A binder for the protein with UniProt accession Q56419 faces a chemically mixed site. Leucine, proline, alanine and phenylalanine side chains lie among acidic, basic and amide groups, so the problem is to cover nonpolar surface without stranding polar groups that lose their water.

The target sequence is: MEGRTLEEVQEEVFKRHGVLVPKKELEDLAKALEEAGLLLTEKVEARLKEEEEKLKRERPMRLAGLSYPEGEREARAFLEAFRASYPGEGEEARVLLMPHLEPSRVPEVYGAALAALEKTPPPERIYLVGVAHRPLKEKAAALPVPFQTPFGPALPDLPALQALDALLPFELFNTPLAFREEHSLELPLFFLKGRFPEARVLPLLVARRSPELGEALKVVLRDFPGLLVLAVDLSHVGPRFGDTPLTRTLAEEARRRDLGFLERLAEGEPEAALAFLGANPTRIDGVEVVASLLPLLRERKGKVLAHRLDLEAPTLSAVGAGTLVL

The starting design, a 108-residue minibinder, is: GDLIERLEELAEEVIRYLKEHGEEELAREIEEQIKDIIEALKSGDTESAIEILTELAETIARVLHRLGAPEELVQKVAWLIYDVARALGMSPEQLYEIAKRFARAIER

The two are predicted to dock like this:
Amino acid sequence: MEGRTLEEVQEEVFKRHGVLVPKKELEDLAKALEEAGLLLTEKVEARLKEEEEKLKRERPMRLAGLSYPEGEREARAFLEAFRASYPGEGEEARVLLMPHLEPSRVPEVYGAALAALEKTPPPERIYLVGVAHRPLKEKAAALPVPFQTPFGPALPDLPALQALDALLPFELFNTPLAFREEHSLELPLFFLKGRFPEARVLPLLVARRSPELGEALKVVLRDFPGLLVLAVDLSHVGPRFGDTPLTRTLAEEARRRDLGFLERLAEGEPEAALAFLGANPTRIDGVEVVASLLPLLRERKGKVLAHRLDLEAPTLSAVGAGTLVL
Amino acid sequence: GDLIERLEELAEEVIRYLKEHGEEELAREIEEQIKDIIEALKSGDTESAIEILTELAETIARVLHRLGAPEELVQKVAWLIYDVARALGMSPEQLYEIAKRFARAIER
């Protein structure tokens, strides 16, 4: 009964099918459907509550055996194969931008991230900032629990997370269910944990621009130094993303937009990088993360190590991925 | 209500661990400090409760580090301290400071 009265439904059925259904039968059906809907809602809510309680203790692997190997030995071989796909040398990172796109699609881009990590002294902690693909109750969130990996649990840096929570005008520990399937944390974390097995992690998600997060992180990083990782993808173009079919011209434009964005970030000009995207910044996955973290990106110069616009021929679409050190 | 219960839980977890590792004198000292916090709260002296908690948090962290406490215990204690601090109505700056002091003590 999508906002219609029973009389309106009865009339519509008669007009379309020539059958007059008695009002009582429609009333009985509506009651039965409503009762069934209430029961389904209760089952769904109970299951979601159960999953939420599990996530308050740990975040299990969701992509093992799909995007990366489940076993530790195979996982280490996987890391080495990805490093080998990037023949270049890395540079030390205080800030690393890396993708969260499926690793097998952009192996040299992840390989460039591994090359940067080779040049980076092992940090005490990693600030891993991903993109929320599910709604958050606030602009940003964290899940202060161990994240399982093939290399063992990535332990949270709870005091640093508590210090961050203290400085924010909203509760940081919100929306645990949004982390359940969040690949923008899980995929980069596999590579980070594999290289820095002793580092604790601050697993953070951004849903919407939060200047408060960037200002608070600037303070927290001073007292809790570590590696800042922006786990973000770049251009999203083509029909899979509600756009026109990808052409050679549109692909070249997307590549230039990605590289222009990354190069301006590498010059320590994050505001200029955002302005370069023009009126359509939502075409780049990581815009909300960069816009939130401006205080941490300003005047920090670095280098673009890799970029690929990953072409999806069957869907006439593409996704950009890059590796940037600052 | 829940504040005193959390303080008693903090005491139980820390004191049990300390006694298991032969630190019975320190366990008594920490128990007394937690009782002092509870007494201050019952008398409405929130300021004293905050001061005692702040010093206690650093002391507990230092002792847990010295004894090589398992990460699960350290995490549980960090949560209990932070929850108590919030329930006491500590300011953002006070909450930040207590988290920082705990972290520095547990890492040293």

Every structure and every effect on binding described here is computed rather than measured.

The binder meets the site with its fourth and fifth helices. Residues numbered up to 108 in what follows are the binder's, and higher numbers are the target's. Each mutant is made from, and compared with, the parent sequence, meaning the best design so far.

The Leu95 to Phe mutant looks like a large step backward in predicted binding. Leu95, on helix 5, only grazes target Ala166. The ring makes fuller contact there, but binder Tyr82 loses its hydrogen bond to the Gln162 backbone while gaining contact with Phe173, and Glu71 leaves target Leu155. The bulk may disturb its neighbors, and the parent sequence stands.

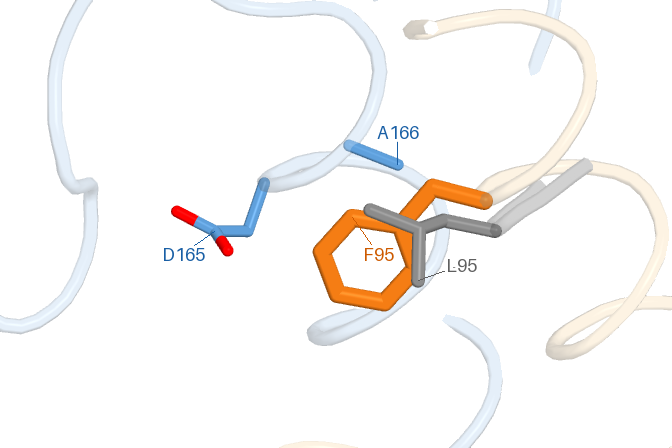
Leu95 to Phe beside target Asp165 and Ala166, with the old side chain gray, the new one orange and target residues blue. The close-ups each come from a single predicted structure, whose polar contacts are dashed; only those that persist from model to model count as bonds in the text.

Where Val74 to Ile and Leu95 to Ile are made, predicted affinity climbs. Ile95 also settles against target Ala166, but without the losses seen with phenylalanine, although Ala99 gives up touching Gln162. Position 74, on helix 4, has no steady target contact either way. A compact branched side chain plausibly suits position 95, but neither substitution can take sole credit. Both enter the parent sequence.

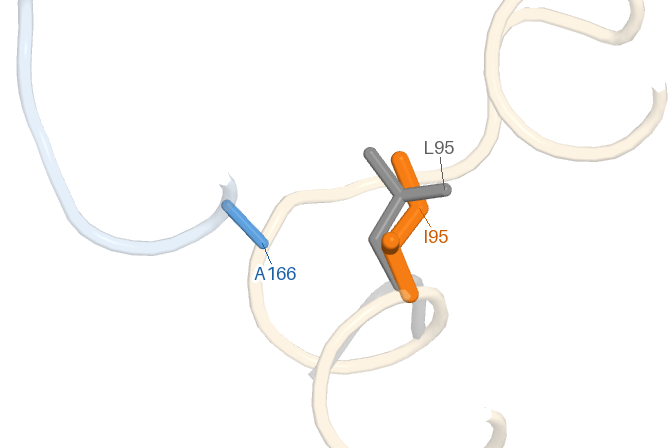
Leu95 to Ile beside target Ala166.

For Ile74 to Val with Tyr82 to Met, modelled binding worsens greatly. Tyr82, on helix 4, lies against target Gln162 and Asp165, hydrogen bonding to the backbone of the former and the side chain of the latter. Methionine has no hydroxyl and merely rests on Gln162. Binder Ala78 also loses its contacts, and Arg86 its salt bridge to Glu171. Losing this network probably outweighs the packing gained elsewhere, though Val74 may contribute.

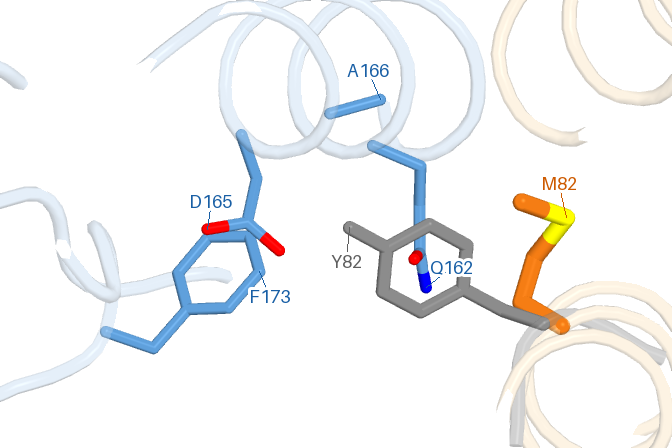
Tyr82 to Met among target Gln162, Asp165, Ala166 and Phe173.

Relative to the parent sequence, the mutant combining Trp79 to Ile, Glu93 to Arg and Lys100 to Leu is predicted to bind worse. The broad ring of Trp79, on helix 4, spans target Pro144, Leu158 and Phe173, whereas isoleucine reaches only Leu158. Leu100 touches Asp223 and Phe224 as lysine does, and position 93 stays off the target. Reduced nonpolar coverage is one possible cause, as is the accompanying loss of the hydrogen bond from Tyr82 to Gln162.

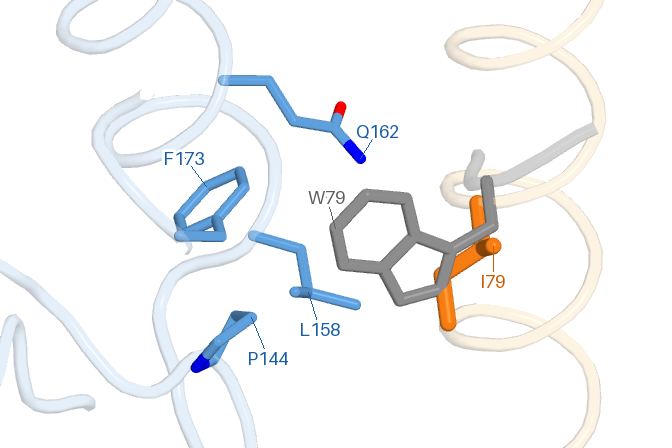
Trp79 to Ile among target Pro144, Leu158, Gln162 and Phe173.

Under Ile74 to Val and Ile98 to Phe, the interface is expected to become much weaker. Neither position steadily touches the target before or after, so the contacts do not explain this. Altered packing between the binder's own helices is a possibility.

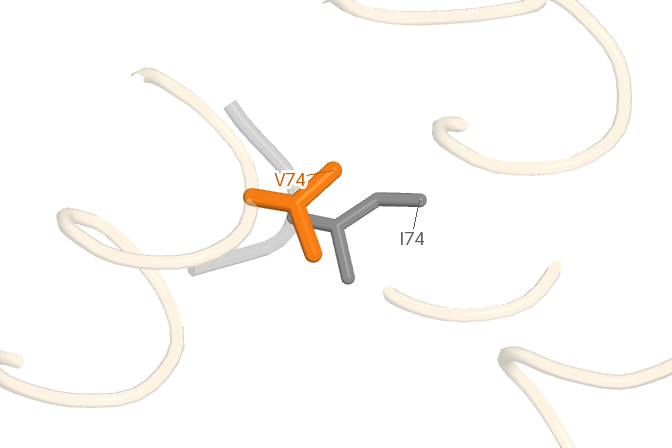
Ile74 to Val, with no target residue close enough to be drawn.

The mutant carrying Ala69 to Trp, Glu72 to Arg and Ile74 to Val looks like a major setback in the model. Position 69 sits in a loop and the others on helix 4, all without steady target contacts, so the interface again offers no explanation. Val74 recurs in these large losses, but never alone.

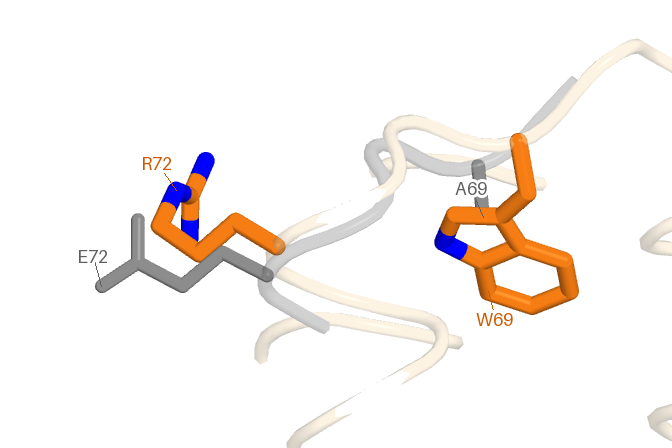
Ala69 to Trp and Glu72 to Arg, with no target residue near enough to show.

Where Ala99 to Thr is made, computed affinity falls. Alanine, on helix 5, sits against target Ala163. The larger, branched threonine only brushes Pro159, Gln162, Ala163 and Phe224, which suggests that it seats poorly in this background. A hydrogen bond gained between binder Gln75 and the Pro156 backbone apparently fails to compensate.

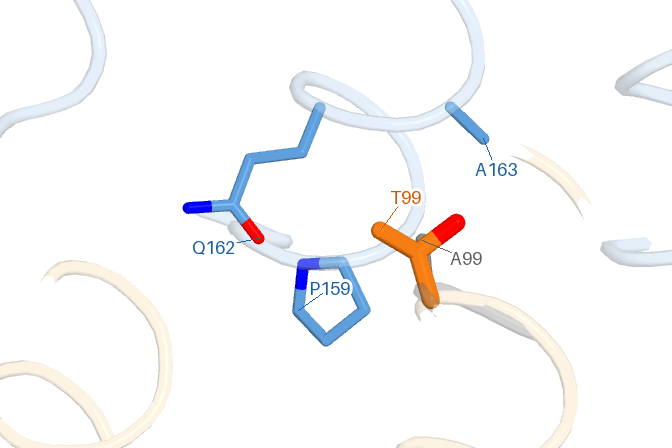
Ala99 to Thr beside target Pro159, Gln162 and Ala163.

With Ile74 to Met and Ala99 to Thr together, predicted binding improves slightly. Thr99 now rests steadily against target Pro159, Gln162 and Ala163, although Lys100 loses contact with Phe224. Only Met74 separates this mutant from the previous one, so it makes the difference here despite having no steady target contact. Its flexible side chain may let the helices adjust around threonine. Both substitutions are carried forward.

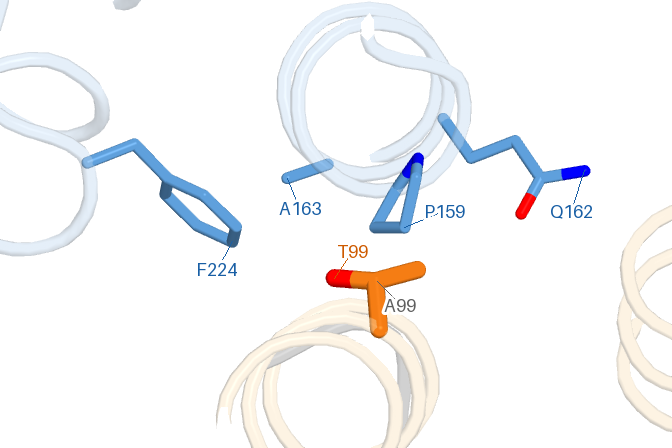
Ala99 to Thr among target Pro159, Gln162, Ala163 and Phe224.

Relative to this new parent sequence, the combination of Met74 to Val, Thr99 to Ala and Ile106 to Arg is expected to bind worse. Alanine keeps target Pro159 and Ala163 but loses Gln162. Ile106, on helix 5, has no steady contact, while arginine reaches Pro159 and brings its positive charge near target Arg200. Repulsion is plausible, though it cannot be separated from the two reversions.

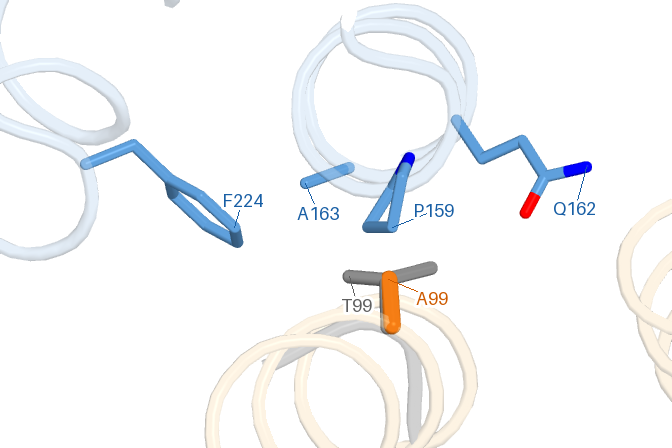
Thr99 to Ala among target Pro159, Gln162, Ala163 and Phe224.

Under Lys35 to Glu and Ala78 to Ser, the modelled interface becomes neither clearly stronger nor weaker. Position 35, on helix 2, does not engage the target. Ala78, on helix 4, touches target Leu158 and hydrogen bonds through its backbone to Gln162. Serine also bonds to Gln162 but gives up Leu158, perhaps an even exchange. Neither substitution is kept.

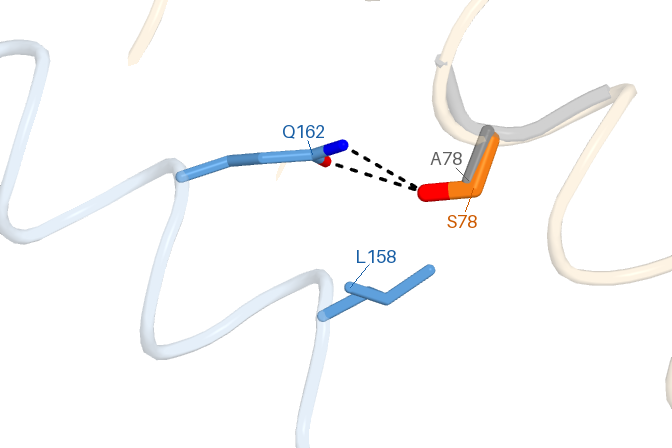
Ala78 to Ser beside target Leu158 and Gln162.

The mutant with Met74 to Val, Thr99 to Ala and Glu107 to Trp looks like a small step backward in predicted affinity. Glu107, at the end of helix 5, forms a salt bridge with target Arg125 but lies near the like charge of Glu124. Tryptophan drops both, hydrogen bonding to Asp157 and leaning on Pro159 and Arg200. Ala99 retains only Ala163, and the reversions could mask any benefit from the ring.

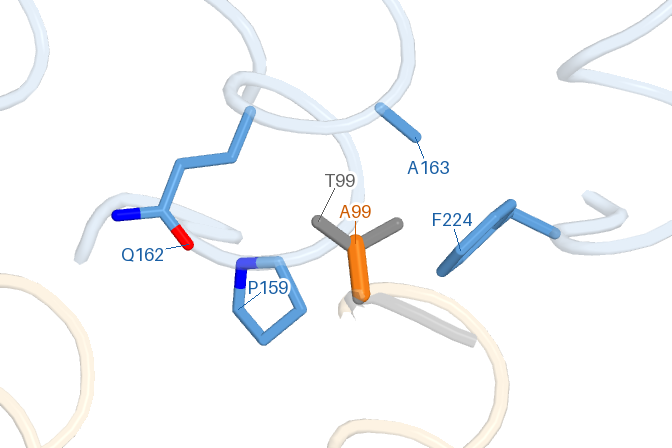
Thr99 to Ala, shown with target Pro159, Gln162, Ala163 and Phe224.

Where Thr99 to Ser and Ala103 to Ser are made, predicted affinity edges upward. Ser99 keeps target Pro159 and Ala163 while releasing Gln162. Ser103, a helical turn along, touches Pro159 and Phe224 just as alanine does, and binder Lys100 regains Phe224. Small side chains may let helix 5 lie close to the target, but their separate contributions are unknown. Both serines join the parent sequence.

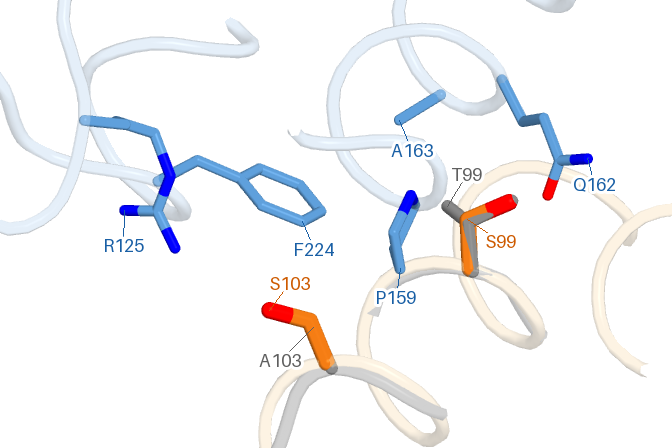
Thr99 to Ser and Ala103 to Ser among target Arg125, Pro159, Gln162, Ala163 and Phe224.

For Glu107 to Tyr, computed binding holds about level. Tyrosine gives up the salt bridge to target Arg125, replaces repulsion from Glu124 with packing, and hydrogen bonds to Asp157. Binder Ser103 gains a hydrogen bond to Arg125, and Arg104 pairs with Asp223. Gains and losses seem to cancel, and Glu107 stays.

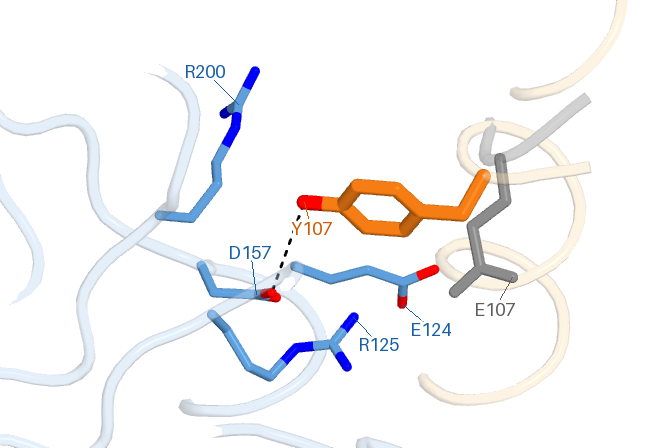
Glu107 to Tyr among target Glu124, Arg125, Asp157 and Arg200.

Relative to the parent sequence, Trp79 to Asn is predicted to bind about the same. Asparagine trades contact with target Pro144, Leu158 and Phe173 for a hydrogen bond to Gln162. Elsewhere, the salt bridge from Glu71 to Arg200 and the bond from Tyr82 to Gln162 disappear, while Ser103 bonds to Arg125 and Arg108 engages Glu124 and the Glu198 backbone. Polar gains may offset the lost ring, which cautions against blaming the earlier Ile79 mutant on size alone. Trp79 is retained.

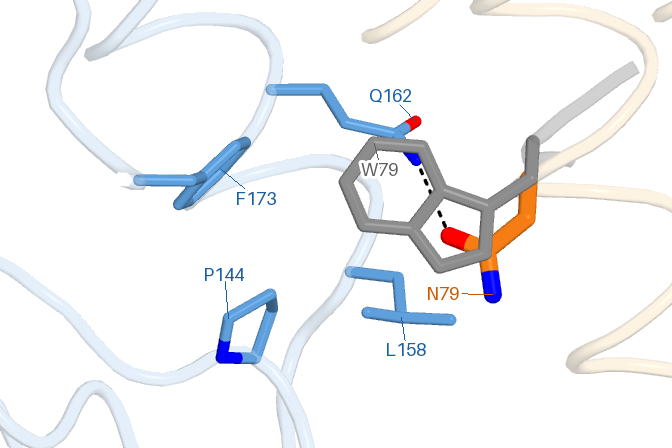
Trp79 to Asn among target Pro144, Leu158, Gln162 and Phe173.

The best design overall carries Val74 to Met, Leu95 to Ile, Ala99 to Ser and Ala103 to Ser, and is predicted to bind far better than the start, with a confidently modelled interface.

Its sequence is: GDLIERLEELAEEVIRYLKEHGEEELAREIEEQIKDIIEALKSGDTESAIEILTELAETIARVLHRLGAPEELMQKVAWLIYDVARALGMSPEQIYEISKRFSRAIER

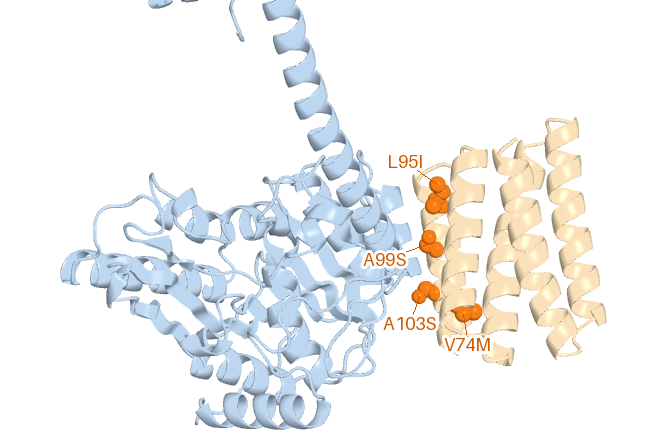
The whole final complex, with the target pale blue, the binder pale orange and side chains that differ from the start as orange spheres.

The predictions favor a binder whose two contacting helices each present a tyrosine. Tyr82 combines packing with hydrogen bonds around target Gln162, Asp165 and Ala166. Tyr96, never substituted here, covers the patch around Leu167, Val219 and Phe224 and bonds to Asp223. Around them, the favored combination has a compact isoleucine at 95, small residues at 99 and 103 against target Pro159, and methionine at 74, away from direct contact.

Position 79 accepts either a broad ring or a hydrogen-bonding asparagine, and 107 either glutamate or tyrosine. The predictions disfavor phenylalanine at 95 and threonine at 99 alongside Ile74. More tentatively, since these substitutions come in combinations, they argue against removing Tyr82, placing positive charge at 106 near target Arg200, returning to Val74, or adding bulky rings at 69 or 98.